# Mutating a minibinder against a Shinella phage tail assembly protein

The target is a phage tail assembly protein from Shinella: MATETIAFSRKVEYGDQTFTAITLREMEAGDYFDAAALVRENASRAELEAQVAAICADVPFALIRKLRPADIVKVSRWYDRQWEGEKSEGDGDDVEDPSTAGAAGQPS

The starting binder is: SRFSLDDMSDEELEALEARAARINERQIELLREAHGGGDSPEFREEVRELRERLRYFRRAVRRIKLERALAQ

Predicted starting complex, target first:
Amino acid sequence: MATETIAFSRKVEYGDQTFTAITLREMEAGDYFDAAALVRENASRAELEAQVAAICADVPFALIRKLRPADIVKVSRWYDRQWEGEKSEGDGDDVEDPSTAGAAGQPS
Amino acid sequence: SRFSLDDMSDEELEALEARAARINERQIELLREAHGGGDSPEFREEVRELRERLRYFRRAVRRIKLERALAQ
């Protein structure tokens, strides 16, 4: 089971504790459904991502909301990777070759 | 398709509600630990917010189940 540790750009004080990192287990589809049930109505995508991260890292949701923007970006990228890990890599370089455009004008 | 409570069976809604309640309880434990086990105003406000989110979700589930019962 893959985990990922996100180290914060600076420590975060929350309650009586200090946090310097979180460790996120791999997301399952159920984590998304559970997070969607627990976010407020009209929650932003970022709030949903934070709720998923709180579940996967087993940390207070309110802690995630106190992260600096630079660290929230790391959480958002972790979230995106949970979905993107399903993509096949595919292509080599596409296209800096203008020679394919040399055909005579074709009307569309 | 989007996630919608209206598309879930009663059994699926009950399972989701049970999981949401368990997660909410875990979140309260984590908050208590973060606040030193104390009963500070900050801790109480955050617990209140968590309980309100769960209460809101439970009302939505109850409304859907009632609507289904009345339609039968």
């Amino acid at each position: 089971m893959a985990t990922e540790t996100i180290a914060f750009s600076r420590k975060v004080e929350y309650g009586d504790q200090t946090f310097t990192a979180i460790t996120l287990r791999e997301m399952e589809a159920g984590d998304y459904f559970d997070a969607a049930a627990l976010v407020r109505e009209n929650a932003s995508r970022a709030e949903l991502e934070a709720q998923v991260a709180a579940i996967c890292a087993d940390v207070p949701f309110a802690l995630i909301r106190k992260l600096r923007p630079a660290d929230i970006v790391k959480v958002s990228r972790w979230y995106d990777r949970q979905w993107e890990g399903e993509k096949s890599e595919g292509d080599g370089d596409d296209v800096e070759d203008p020679s394919t455009a040399g055909a005579a004008g074709q009307p569309s | 398709s989007r996630f919608s409570l209206d598309d879930m069976s009663d059994e699926e809604l009950e399972a989701l509600e049970a999981r949401a309640a368990r997660i909410n309880e875990r979140q309260i434990e984590l908050l208590r630990e973060a606040h030193g086990g104390g009963d500070s105003p900050e801790f109480r406000e955050e617990v209140r917010e968590l309980r309100e989110r769960l209460r809101y979700f439970r009302r939505a589930v109850r409304r859907i189940k009632l609507e289904r019962a009345l339609a039968q």

All structures here are computer models, and every binding outcome is a prediction drawn from them, not a measurement.

1. What do the binder mutations Asn24Ala+Arg53Leu do? They bring a predicted gain, and this variant becomes the incumbent. Arg53, on the binder's second helix, lay against target Leu38 and Phe61, close to the like charge of target Arg65. Leu53 instead nestles against target Leu38, Val39 and Arg40, and binder Leu54 now reaches Leu38 too. Relief from repulsion is a plausible cause, though Ala24, which grazes the same leucine, may contribute.

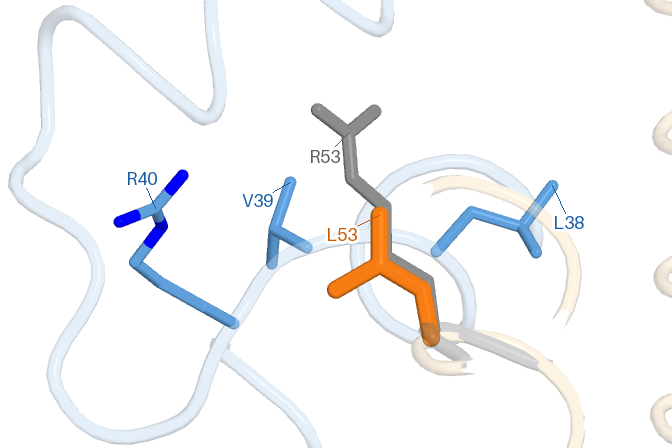
Arg53Leu beside target Leu38, Val39 and Arg40, with the old binder laid onto the new pose, the old side chain gray, the new one orange and target residues blue. Only one of the repeated predictions is pictured each time, with dashes for its possible hydrogen bonds; some don't hold up in repeat predictions, and the text doesn't count them.

2. How does Ile23Asp+Leu54Met compare? Predicted affinity falls. Ile23, on the first helix, rested on target Asp34, Leu38 and Ile55. Aspartate gives up both hydrophobic partners and puts a negative charge near target Asp31 and Asp34, a likely penalty. Met54 also makes only a glancing contact with target Leu38.

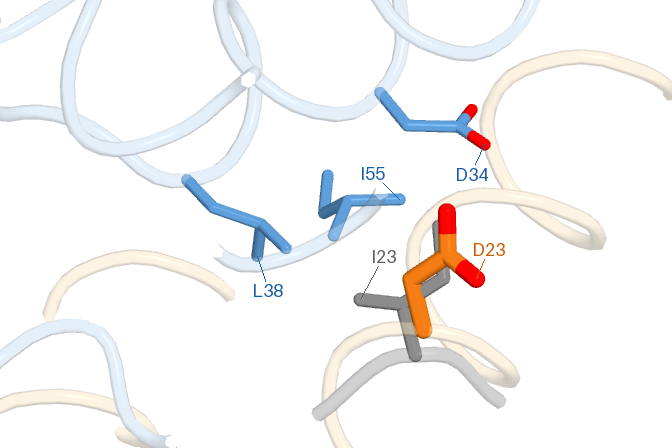
Ile23Asp with target Asp34, Leu38 and Ile55.

3. What comes of Ser1Asp+Ala20Ile? The result is a large predicted loss. Position 1 has no lasting target contact either way. Ile20 extends alanine's contact with target Leu38 to Asp34 and Ala37, but binder Leu16 loses Ala37. The branched side chain may crowd a snug site.

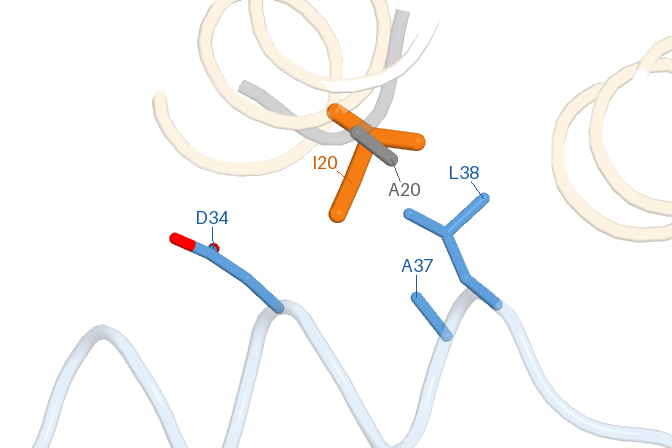
Ala20Ile with target Asp34, Ala37 and Leu38.

4. Where does Leu16Lys+Ala24Leu rank? Far worse than the incumbent. Leu16 covered target Phe33, Asp34 and Ala37, whereas lysine keeps only Phe33. Leu24 makes no lasting contact, and binder Leu54 comes off target Leu38. Thinner hydrophobic packing could explain the drop, but either mutation might be responsible.

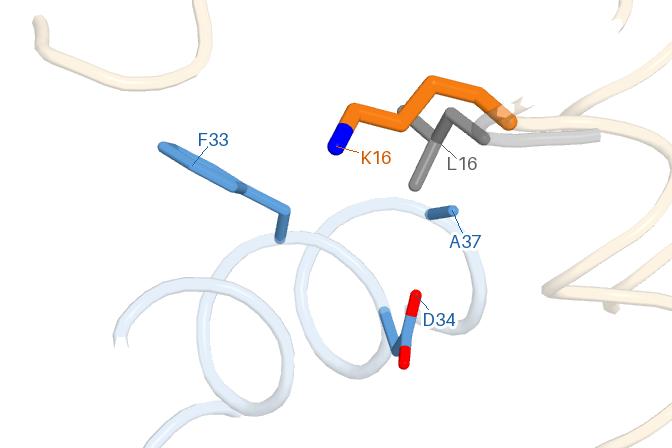
Leu16Lys with target Phe33, Asp34 and Ala37.

5. What about Leu30Ile+Leu54Ala? Predicted affinity falls sharply. Ile30 meets the same target residues as leucine, Asp58, Val59 and Pro60, while Ala54 hardly reaches target Leu38. The binder shifts, and its Leu16 leaves target Asp34 and Ala37. Shortening one side chain or moving the other's branch point may unsettle the fit.

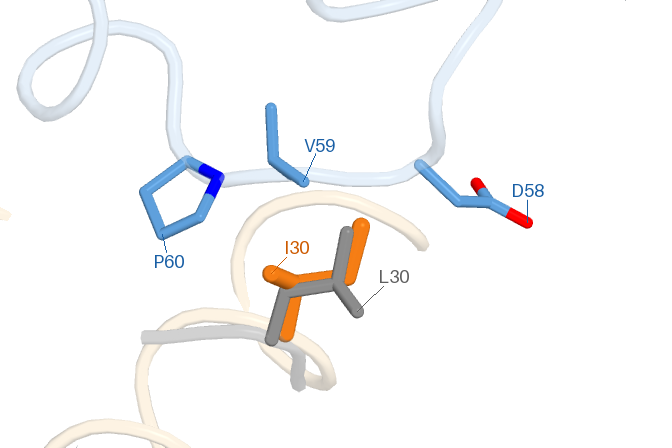
Leu30Ile with target Asp58, Val59 and Pro60.

6. Does Ile23Val+Gly38Val change the ranking? It ranks better and takes over as incumbent. Val23 preserves isoleucine's contacts with target Asp34, Leu38 and Ile55, so a smaller hydrophobic residue appears sufficient. Binder Val38 sits in a loop with no lasting target contact, and binder Leu16 loses target Asp34 and Ala37. The contacts do not explain this predicted gain.

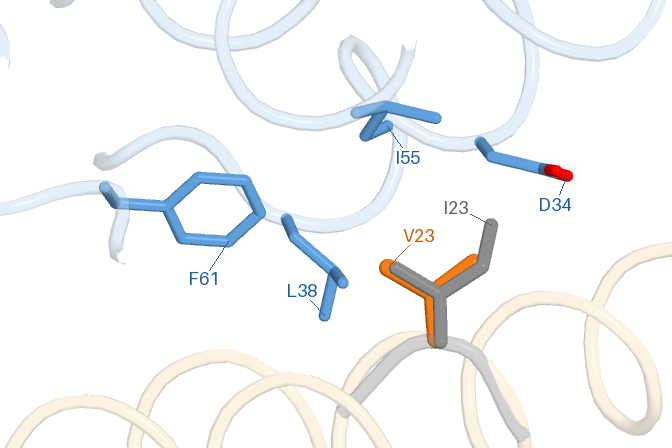
Ile23Val with target Asp34, Leu38, Ile55 and Phe61.

7. What is the effect of Leu16Arg+Ala60Arg? Predicted affinity is essentially unchanged, and the incumbent stays. Leu16 now touches only target Phe33, a contact that arginine's long side chain can also supply. Binder position 60 stays off the interface. Binder Ala20 loses target Leu38 without an evident net cost.

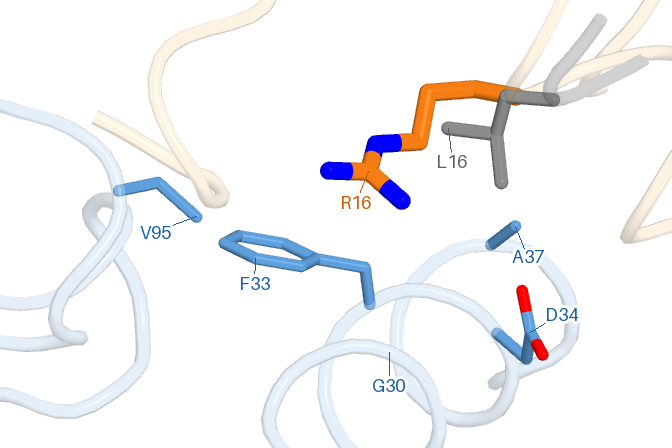
Leu16Arg with target Gly30, Phe33, Asp34, Ala37 and Val95.

8. How does Phe3Ile+Leu5Gly+Leu50Val fare? Predicted affinity rises, making this the new incumbent. In the binder's N-terminal loop, Phe3 lay on target Tyr32, Phe33 and Ala36, while Ile3 lies on Ala36 and Ala37. Binder Ser1 and Arg2 gain backbone hydrogen bonds to target Val39 and Ala36, respectively. Flexible Gly5, itself without a target contact, may let the loop settle there. This seems to outweigh the loss of target Phe61 at position 50 and of binder Tyr56's hydrogen bond to target Glu41.

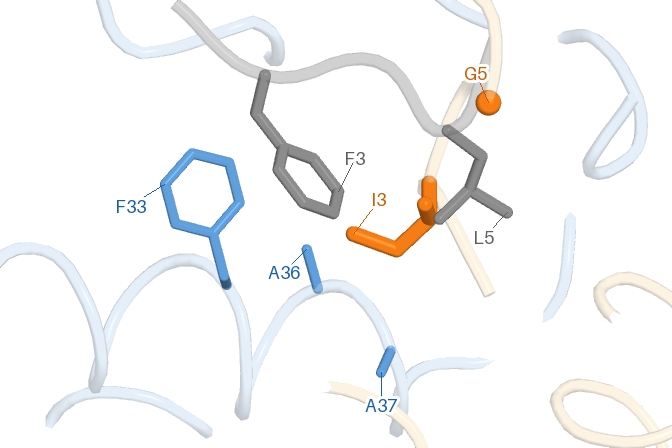
Phe3Ile and Leu5Gly with target Phe33, Ala36 and Ala37, the old binder laid onto the new pose.

9. What happens with Ala20Phe+Val23Arg+Phe57Tyr? There is a large predicted loss, and the binder can no longer be placed reliably. Ala20 and Val23 both met target Leu38, and Phe57 met target Ala37. Bulk and charge may overload this small hydrophobic patch, though there are no dependable new contacts to confirm it.

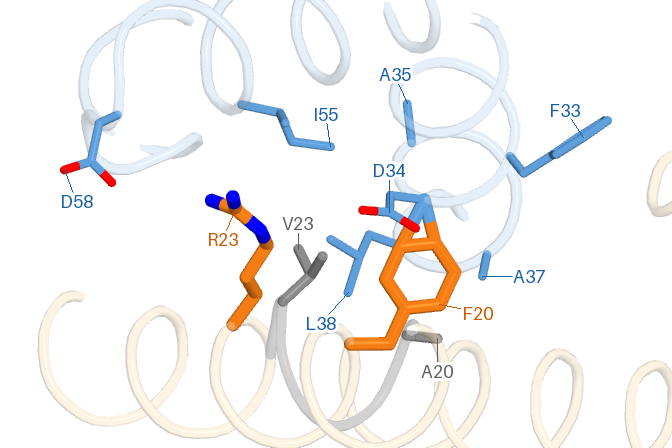
Val23Arg and Ala20Phe with target Phe33, Asp34, Ala35, Ala37, Leu38, Ile55 and Asp58.

10. And Leu16Arg+Glu42Gln? This pair ranks worse. In the current incumbent, Leu16 reaches target Ala37 as well as Phe33, and arginine keeps only Phe33. Binder Arg2 and Ile3 also lose packing, while position 42 has no lasting contact. Arginine may cost more here than in variant 7 because it disturbs the rearranged N-terminal loop.

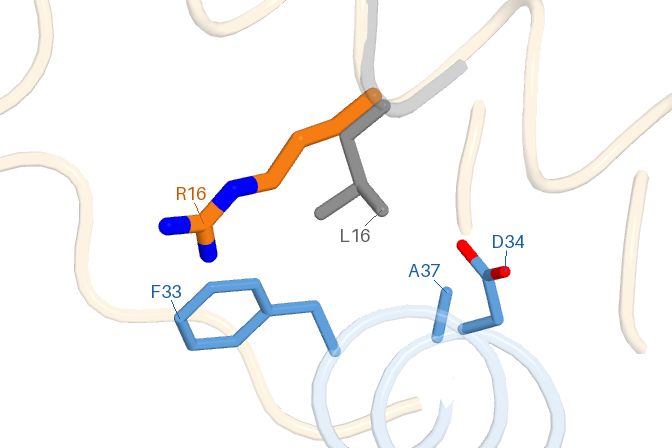
Leu16Arg with target Phe33, Asp34 and Ala37.

11. What does Ser9Thr+Ala34Glu do? Predicted affinity drops steeply. Position 9 stays clear of the target. Ala34, at the end of the first helix, touched target Tyr14 and made a backbone hydrogen bond with target Asp16. Glutamate keeps these and reaches target Phe19 and Pro60, nonpolar company that probably suits its charge poorly. Binder Glu33 and His35 also lose their contacts with target Gln17 and Gly15.

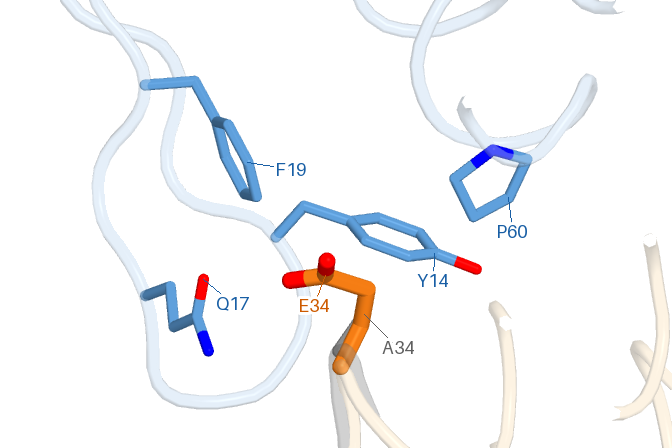
Ala34Glu with target Tyr14, Gln17, Phe19 and Pro60.

12. Where does Arg26Phe+Leu30Ile+His35Phe land? It ranks far worse, with no trustworthy model of the complex. Phenylalanine cannot reproduce Arg26's salt bridge to target Asp58. The other mutations alter residues that met target Asp58 to Pro60 and Gly15. Ile30 has now appeared in two large predicted losses, though never alone.

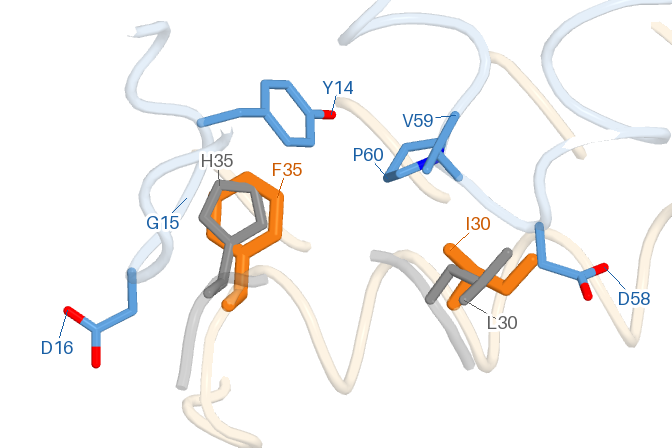
Leu30Ile and His35Phe with target Tyr14, Gly15, Asp16, Asp58, Val59 and Pro60.

13. What follows from Gly5Leu+Ala34Glu? A large predicted loss. Glu34 again reaches target Phe19 and Pro60, strengthening the suspicion from variant 11. With leucine restored at position 5, binder Ser1 and Arg2 lose their backbone hydrogen bonds, and Ile3 picks up target Tyr32 and Phe33. That fits the idea that glycine enables the loop's newer arrangement.

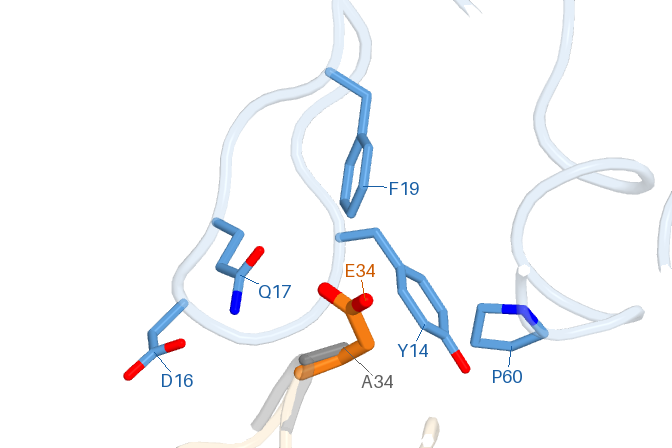
Ala34Glu with target Tyr14, Asp16, Gln17, Phe19 and Pro60.

14. How does His35Leu+Glu42Gln rank? About level with the incumbent, which is kept. Leu35 trades histidine's contact with target Gly15 for one with Tyr14, whose ring suits a hydrophobic partner, and Gln42 brushes the same tyrosine. Binder Glu46 stops packing there, and Glu33 loses its hydrogen bond to target Gln17. These exchanges may simply cancel.

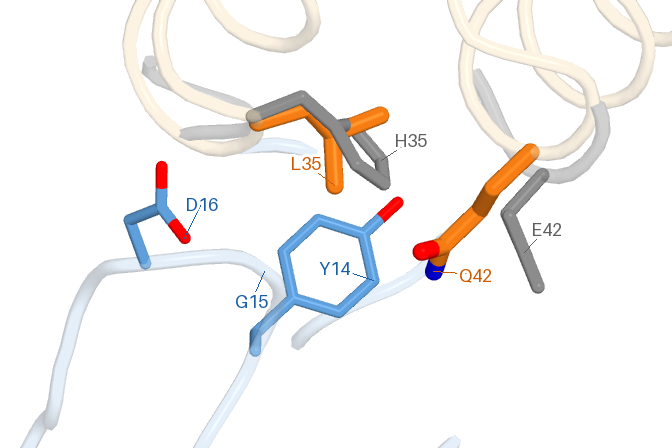
His35Leu and Glu42Gln with target Tyr14, Gly15 and Asp16.

15. What results from Leu31Gly+Glu33His+Leu53Lys? Predicted affinity falls. Glycine nearly abandons Leu31's packing on target Tyr14 and Pro60, and may weaken the helix. His33 still hydrogen-bonds to target Gln17. Lys53 keeps target Leu38 and forms a salt bridge with target Glu47, but loses Val39 and Arg40. The new charge pair apparently cannot offset the combined losses.

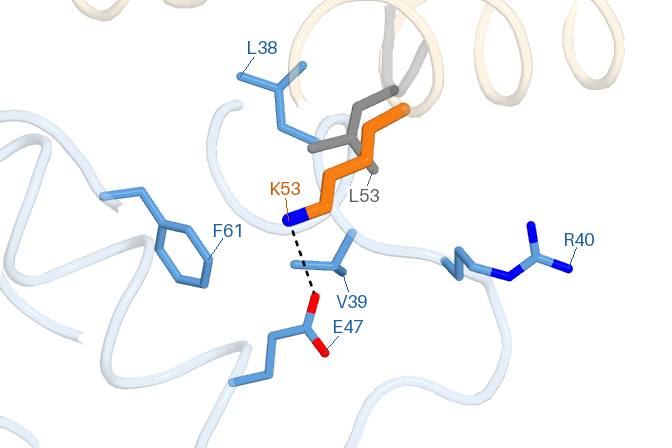
Leu53Lys with target Leu38, Val39, Arg40, Glu47 and Phe61.

16. What about Ile3Phe+Leu31Glu? The prediction barely moves, so the incumbent stands. Phe3 loses isoleucine's contacts with target Ala36 and Ala37. Glu31, unlike glycine, retains the packing on target Tyr14 and Pro60, and it hydrogen-bonds to the tyrosine as binder Glu46 lets go. Position 31 may need reach more than strict hydrophobicity.

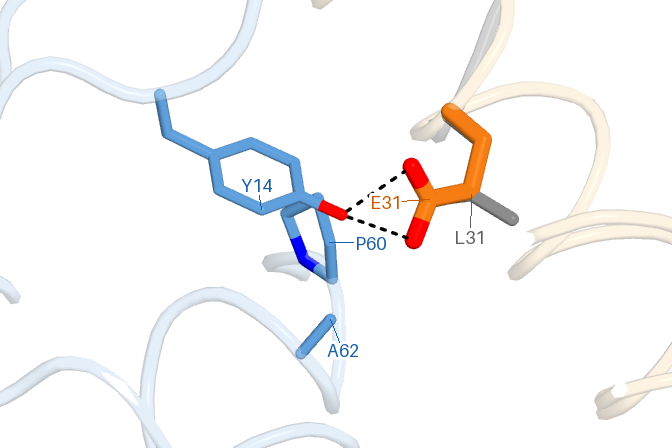
Leu31Glu with target Tyr14, Pro60 and Ala62.

17. How does Ile3Phe+Ala20Val+Leu53Arg compare? It shows a predicted loss. Phe3 only skims target Ala36 and Ala37. Val20, like Ile20 earlier, spreads onto target Asp34 and Ala37 while binder Leu16 loses Ala37. Arg53 keeps target Leu38 but drops Val39 and Arg40. Since Phe3 was tolerated in variant 16, positions 20 and 53 are the likelier causes.

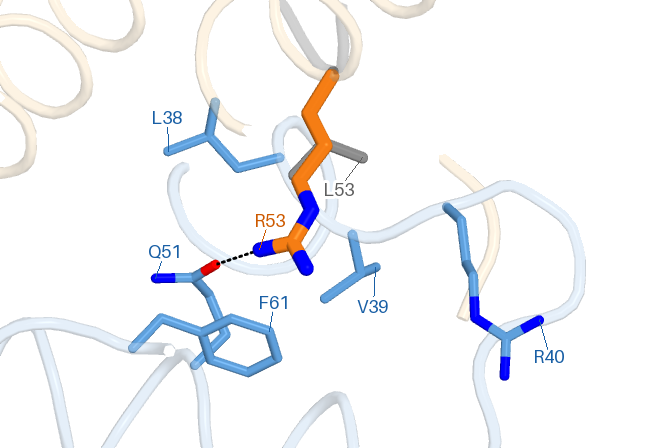
Leu53Arg with target Leu38, Val39, Arg40, Gln51 and Phe61.

The best design overall is variant 8, which carries Phe3Ile+Leu5Gly+Ile23Val+Asn24Ala+Gly38Val+Leu50Val+Arg53Leu. It ranks far better than the starting binder, and its interface is modeled with confidence.

Its sequence is: SRISGDDMSDEELEALEARAARVAERQIELLREAHGGVDSPEFREEVREVRELLRYFRRAVRRIKLERALAQ

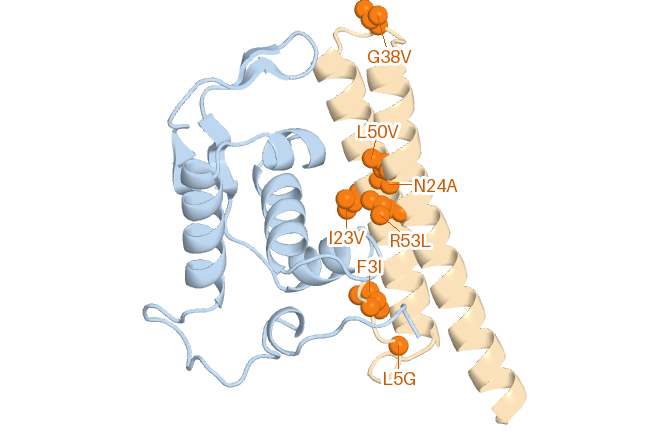
The whole final complex, with the target pale blue, the binder pale orange and side chains that differ from the start as orange spheres.

What does this target want from a binder? Most mutations were tested in combination, so individual preferences are inferences. Around target Phe33, Ala37, Leu38 and Ile55, the predictions favor closely fitted hydrophobic side chains: the binder's Leu16, Ala20, Val23, Leu53, Leu54 and Phe57. Beside them, they favor a flexible N-terminal loop, with Gly5, whose backbone can pair with target Ala36 and Val39.

Along the first helix, the best model pairs binder Arg19 and Arg26 with target Asp34 and Asp58, and hydrogen-bonds Gln27 to the backbone of target Val59 and Phe61. Near target Tyr14 and Pro60, the predictions favor leucine at binder position 30, a side chain long enough to pack at 31, and a small residue at 34. Position 35 appears more forgiving.

They argue against anything larger than alanine at binder position 20, charge at 23, isoleucine at 30, glutamate at 34 and a positive residue at 53, with charge at 16 neutral at best. Extra contacts alone do not assure a predicted gain: larger side chains at 20 and 34 touch more of the target, yet their variants rank worse.